Student: The target is a secreted protein from Actinomycetes, possibly just one domain of it: MTRLVNLAPVGRSGQPARGWTVDGHDDDPDAPIDCGDTSRADPSPAAVSGDIYYCSPSAAGADACWPTPQARRMLCLRDPYSATLAALTAQSLVARVSPPRNPVPLGLDLANGDRCRLRDGGAWGSPQNHPDYVGYYSCGPRDIVWAPQNSPTGGIDRTSRRWTVLVGDVTGPLATVPVTTADFVATAP

The starting minibinder is: MTPYQQLLELLARMSDEDIARAMGPNGDYPLQLKFAYLVGGAATKSSPKDEADAAYAIRKLERHLAR

Predicted complex (target, then binder):
Amino acid sequence: MTRLVNLAPVGRSGQPARGWTVDGHDDDPDAPIDCGDTSRADPSPAAVSGDIYYCSPSAAGADACWPTPQARRMLCLRDPYSATLAALTAQSLVARVSPPRNPVPLGLDLANGDRCRLRDGGAWGSPQNHPDYVGYYSCGPRDIVWAPQNSPTGGIDRTSRRWTVLVGDVTGPLATVPVTTADFVATAP
Amino acid sequence: MTPYQQLLELLARMSDEDIARAMGPNGDYPLQLKFAYLVGGAATKSSPKDEADAAYAIRKLERHLAR
Repeated sequence: MTRLVNLAPVGRSGQPARGWTVDGHDDDPDAPIDCGDTSRADPSPAAVSGDIYYCSPSAAGADACWPTPQARRMLCLRDPYSATLAALTAQSLVARVSPPRNPVPLGLDLANGDRCRLRDGGAWGSPQNHPDYVGYYSCGPRDIVWAPQNSPTGGIDRTSRRWTVLVGDVTGPLATVPVTTADFVATAP
Repeated sequence: MTPYQQLLELLARMSDEDIARAMGPNGDYPLQLKFAYLVGGAATKSSPKDEADAAYAIRKLERHLAR
């Protein structure tokens, strides 16, 4: 049975929820993240609430960002497994967004002890014997969740209540591993 | 040289420990990229998304090394 969790680190007014800390160490106003603009913005792929944003570059860990009352200041959840939000400068104010119809988790706990973070696509290449596969989650220094391109489920087999993923490094082989917990993102009440 | 090619060469020269410390919770991605590069160059093609990610990673890694 895969447990579904909604992480809600930021409230409707843009303040961190109780128990969450904010770290501004990596903010670089001269290299702001791109969360869209007032004409168009994209929701976080992991969002189950409105106005949670995907911001590039994904390497900044900006796949789930909440706006704050301070213009262009975003709070981003880089690591679903820590209670720390990154404060980052966005390029622009952003249009309102609805959550995706079919969200994918930001984080996965796997039965083998791995913790995985969403990182769709990227330059990992493909595993041996599966040249049509792409990576969806990073699960440690070498382990990647793989699936065919354009998976509507983010590389997760959700056909039963016990979700599974294919995991391995670029050399193969791949193993089917159950997902014990899947983390989505929401806005706190 | 593109930011992506520059990143691959930088990662190959850095220890895994320095990469992890510099990148924090995002350190698994550059470590996986380093591994893919060393085992056969499977990570030699890049997209515009990969180039933006590389530019960010280079800034973080270089900031760490300058300390």

Tutor: Every structure and every effect on binding here is a computational prediction, not a measurement.

Student: What does L33I+Y56R do?

Tutor: Predicted affinity decreases sharply. In the starting design, binder Leu33 rests on target Ala123, and binder Tyr56 covers target Pro57, Ala59 and Ala60. The variant has no reliable bound position, so its contacts cannot be read and neither change can be singled out.

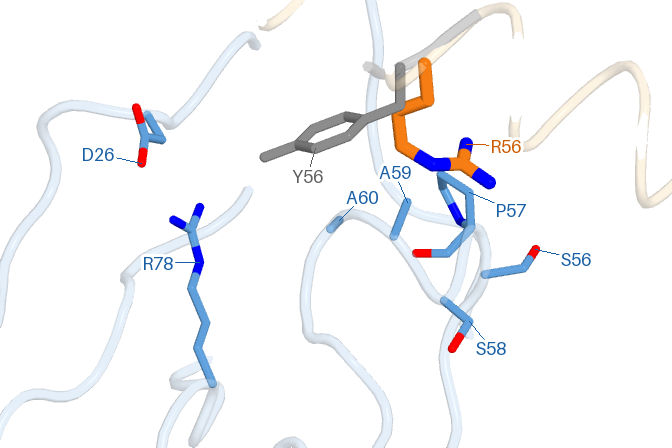
Y56R is overlaid on the earlier pose near target Pro57, Ala59 and Ala60, with the old side chain gray, the new one orange and the target's residues blue. Throughout, dashed lines are the polar contacts of just the one model drawn; some don't hold up in repeat predictions, and the text doesn't count them.

Student: What about Q32V+A43I?

Tutor: It is predicted to be strongly deleterious, with no dependable binding geometry. Binder Gln32 hydrogen-bonds to target Trp124 and Ser138 and to the backbone of Gly140 and Asp143, whereas binder Ala43 only grazes target Ala123. Valine's short, nonpolar side chain cannot make those bonds, which makes it the likelier cause.

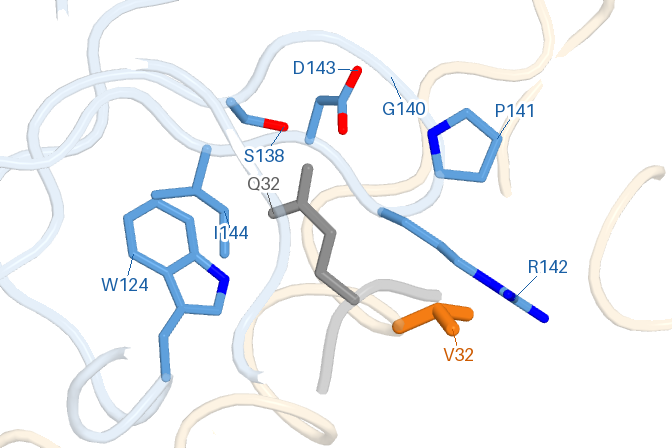
Q32V is overlaid on the earlier pose beside target Trp124, Ser138 and Gly140.

Student: How does A43P+K60R fare?

Tutor: Predicted affinity increases, making this the running best. Binder Pro43 lies against target Trp124 and Gly125, adding packing and perhaps stiffening its own loop. Binder Arg60 keeps lysine's salt bridge to target Asp26 and now packs against it too, though it remains near the positively charged target Arg78. Either change could contribute.

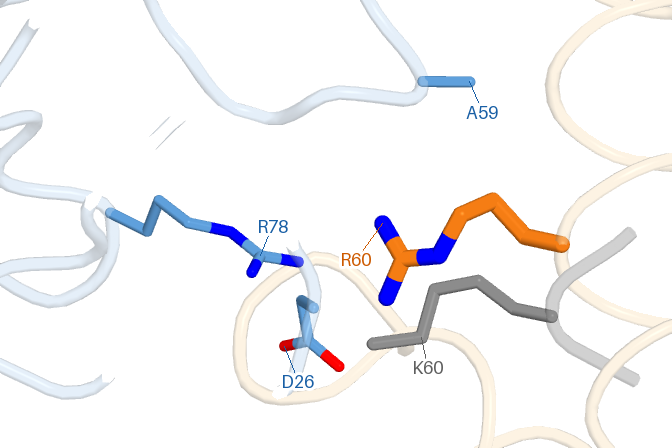
K60R is shown with target Asp26, Ala59 and Arg78.

Student: And Y29I+F35E?

Tutor: The predicted decrease in affinity is large, and the binder cannot be placed with confidence. Binder Tyr29 had leaned on target Arg119 and Trp124, and binder Phe35 on target Arg142, Asp169, Val170 and Thr171. Losing both rings probably removes too much packing surface, and the glutamate may also be repelled by that aspartate.

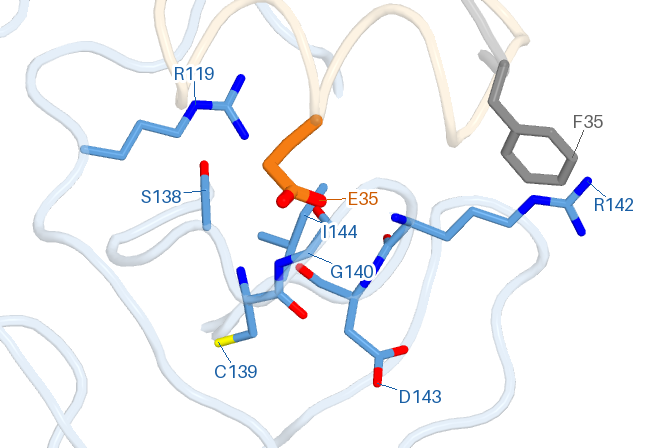
F35E is overlaid on the earlier pose near target Arg142, Asp143 and Ile144.

Student: What happens with A52I+Y56D?

Tutor: The pair is predicted to be deleterious. Binder Ile52 packs on target Pro57, which alanine only brushed, but binder Asp56 keeps that proline while losing target Ala59 and Ala60. A short, charged side chain seems a poor cover for this nonpolar patch.

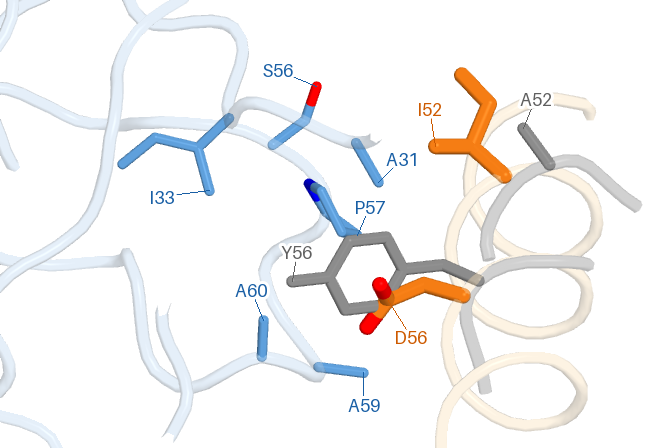
Y56D and A52I are shown with target Pro57, Ala59 and Ala60.

Student: What comes of G41R+R60K?

Tutor: This variant is predicted to be beneficial and becomes the running best. Binder Gly41 had no lasting contact, but arginine hydrogen-bonds to the backbone of target Ser126 and Val170 and packs on Gln128 and Val170. Binder position 60 returns to lysine, still paired with target Asp26. The arginine's new reach is the likelier source of the gain.

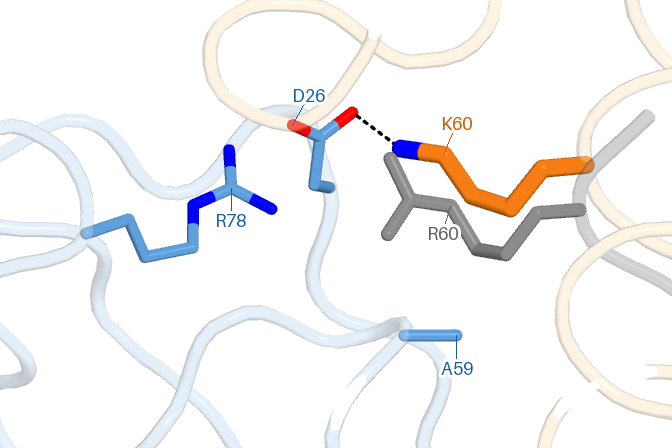
R60K is shown with target Asp26, Ala59 and Arg78.

Student: How about N26D+P30F?

Tutor: Predicted affinity increases, so the running best takes on both changes. Binder Asn26 hydrogen-bonded to the backbone of target Ala59; aspartate instead forms a salt bridge with target Arg119. Binder Phe30 only skims target Ala59 and Arg119, where proline made no lasting contact. The charge pairing plausibly helps, though removing a proline could also steady the binder's helix.

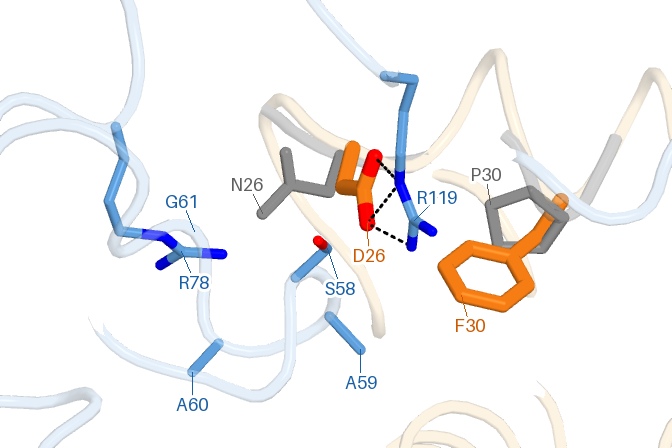
N26D and P30F are shown with target Ala59, Arg78 and Arg119.

Student: What is the effect of Q32E+S46A?

Tutor: It is predicted to be neutral, and the running best stands. Binder Glu32 keeps glutamine's hydrogen bonds to target Trp124 and Ser138, while its bonds to the target backbone shift from Gly140 and Asp143 to Cys139 and Pro141. Similar length and polarity probably let it fill the same site. Binder position 46 has no persistent contact either way.

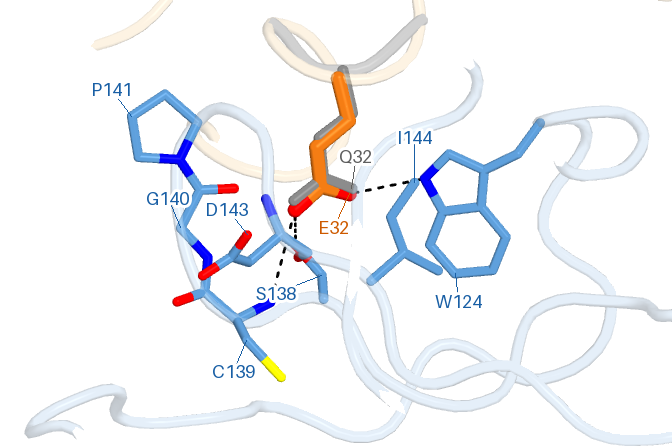
Q32E is shown with target Trp124, Ser138, Cys139 and Pro141.

Student: And A36L+R41K?

Tutor: Here predicted affinity decreases. Binder Leu36 adds target Trp124 to alanine's contact with Val170, but binder Lys41 loses arginine's backbone hydrogen bonds and merely rests on target Thr171. Lysine keeps the charge, so arginine's broad hydrogen-bonding tip may be what matters, although crowding by leucine could also contribute.

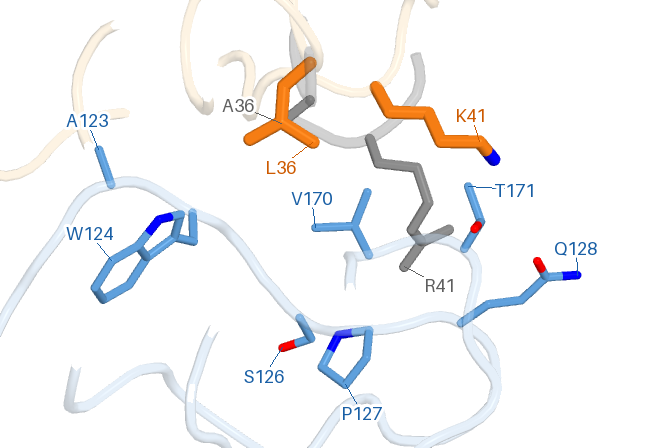
R41K and A36L are shown with target Trp124, Ser126, Val170 and Thr171.

Student: What does M23L+D53W do?

Tutor: It is predicted to be highly deleterious. Binder Asp53 hydrogen-bonded to the backbone of target Ser58 and Ala59 and formed a salt bridge with Arg119; tryptophan only grazes that arginine. Binder Leu23 loses just methionine's faint contact with target Ala59, so the missing carboxylate is the more probable explanation.

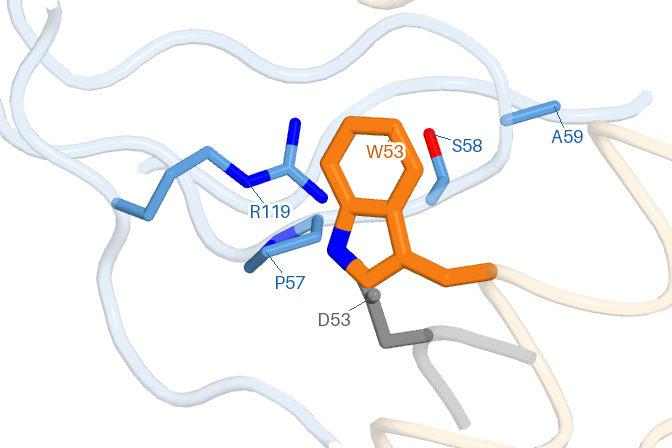
D53W is shown with target Ser58, Ala59 and Arg119.

Student: How does P25Y+Y29Q turn out?

Tutor: Predicted affinity decreases steeply. Binder Tyr25 preserves proline's packing on target Arg78, Asp79 and Arg117, and adds a hydrogen bond from its backbone to Arg117. Binder Gln29, however, keeps only target Arg119, losing tyrosine's packing on Gly122 and Trp124 and its hydrogen bonds with Ala123 and Ser138. That again suggests tyrosine matters here.

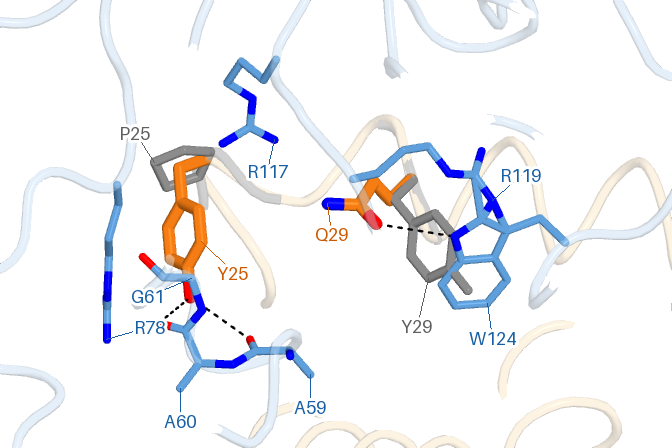
P25Y and Y29Q are shown with target Arg78, Arg117, Arg119 and Trp124.

Student: What about Y56R+R59W?

Tutor: Predicted affinity is about unchanged, so neither change is kept. Binder Arg56 still covers target Pro57, Ala59 and Ala60, and hydrogen-bonds to the backbone of target Asp26 and Ala31. Binder Trp59 trades a salt bridge with target Asp28 for packing against it.

Student: How does that square with L33I+Y56R?

Tutor: Arginine's long chain can apparently stand in for tyrosine, which casts suspicion on L33I. The surrounding sequences differ, though, so that remains an inference.

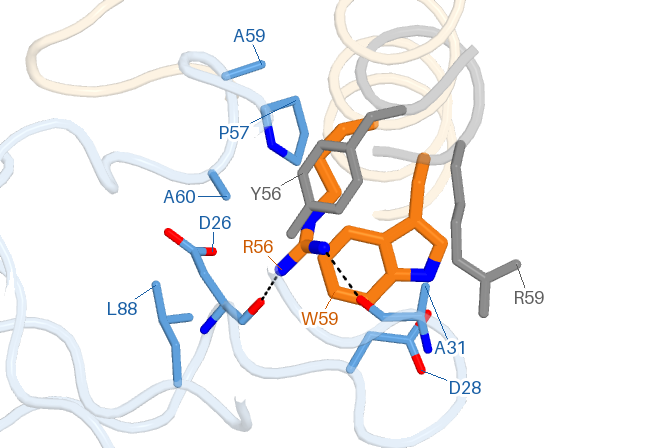
Y56R and R59W are shown with target Asp26, Asp28, Pro57 and Ala59.

Student: What happens with F30V+R63E?

Tutor: This variant is predicted to be deleterious. Binder Arg63 formed a salt bridge with target Asp28, whereas glutamate, sharing that residue's charge, makes no lasting contact. Binder Val30 also loses phenylalanine's light touch on the target. The charge reversal is a plausible cause, but it is not isolated.

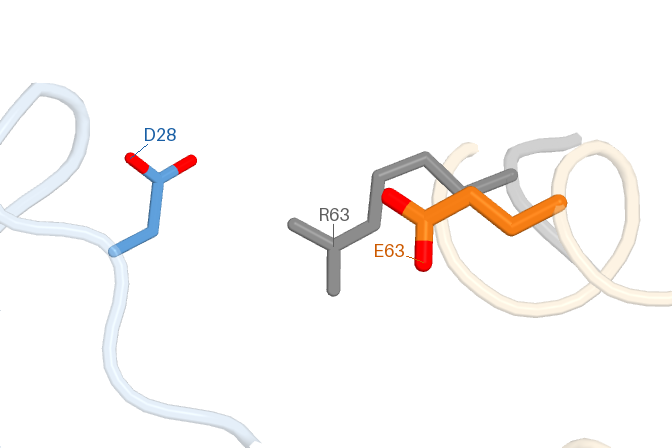
R63E is shown with target Asp28.

Student: And Y29W+A36N?

Tutor: A decrease in affinity is predicted. Binder Trp29 still packs on target Arg119 and Trp124 and reaches Ser58 and Ala59, but loses the hydrogen bonds with Ala123 and Ser138. Binder Asn36 stays on target Val170 and adds a bond to the backbone of Trp124. A ring alone may not replace tyrosine, or the larger residue at position 36 may fit poorly.

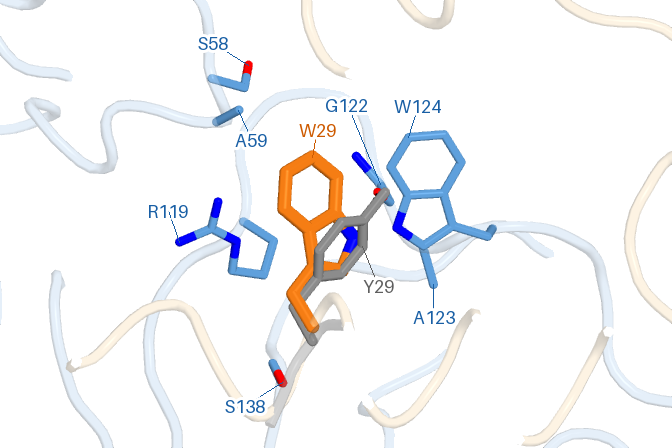
Y29W is shown with target Arg119, Ala123, Trp124 and Ser138.

Student: What does Q32K+R41F do?

Tutor: It is predicted to be severely deleterious. Binder Lys32 still hydrogen-bonds to target Ser138 and the Gly140 backbone, but no longer to Trp124 or the Asp143 backbone. Binder Phe41 packs on target Gln128, Val170 and Thr171 without arginine's hydrogen bonds. Packing apparently cannot make up for the polar contacts lost at these positions.

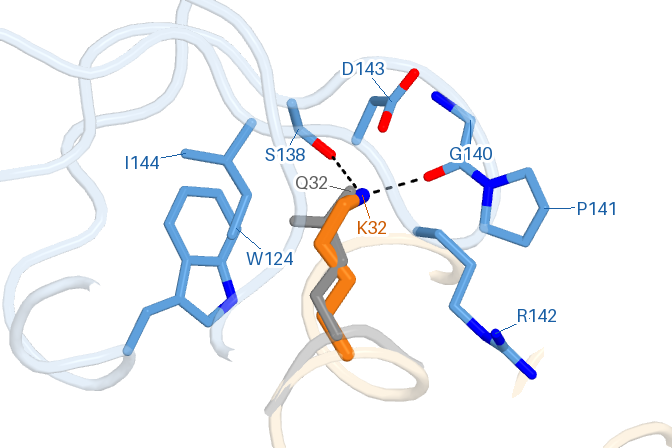
Q32K is shown with target Trp124, Ser138, Gly140 and Asp143.

Student: Which design is best overall?

Tutor: The one carrying N26D+P30F+G41R+A43P, with a confidently modelled interface and far higher predicted affinity than the start: MTPYQQLLELLARMSDEDIARAMGPDGDYFLQLKFAYLVGRAPTKSSPKDEADAAYAIRKLERHLAR

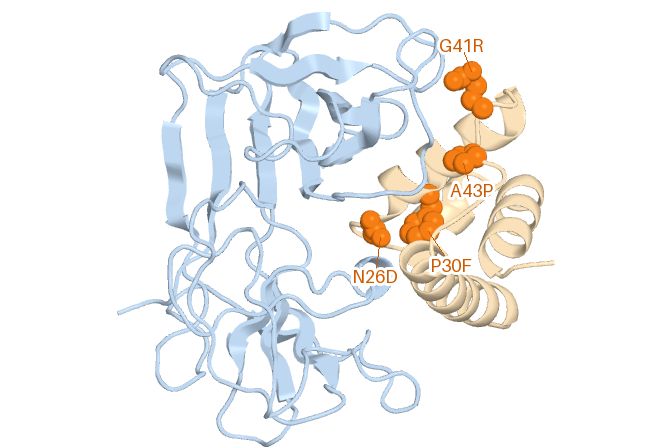
The whole final complex is shown with the target pale blue, the binder pale orange and the side chains that differ from the start as orange spheres.

Student: So what does this target want from a binder?

Tutor: Changes came in pairs, so individual roles are inferred. The predictions favor a helix with glutamine or glutamate at binder position 32, bonding to target Trp124 and Ser138, flanked by packing from binder Tyr29, Leu33 and Phe35. In the following loop, they favor binder Arg41 reaching the target backbone and Pro43 lying on target Trp124.

They also favor matched charges: binder Asp26 and Asp53 at target Arg119, and binder Arg63 at target Asp28. Binder position 56 suits a large side chain, tyrosine or arginine, over target Pro57, Ala59 and Ala60.

On the binder, the predictions argue against replacing Tyr29 or Arg41, enlarging Ala36, placing valine or lysine at 32 or tryptophan at 53, and introducing acidic residues at 35, 56 or 63.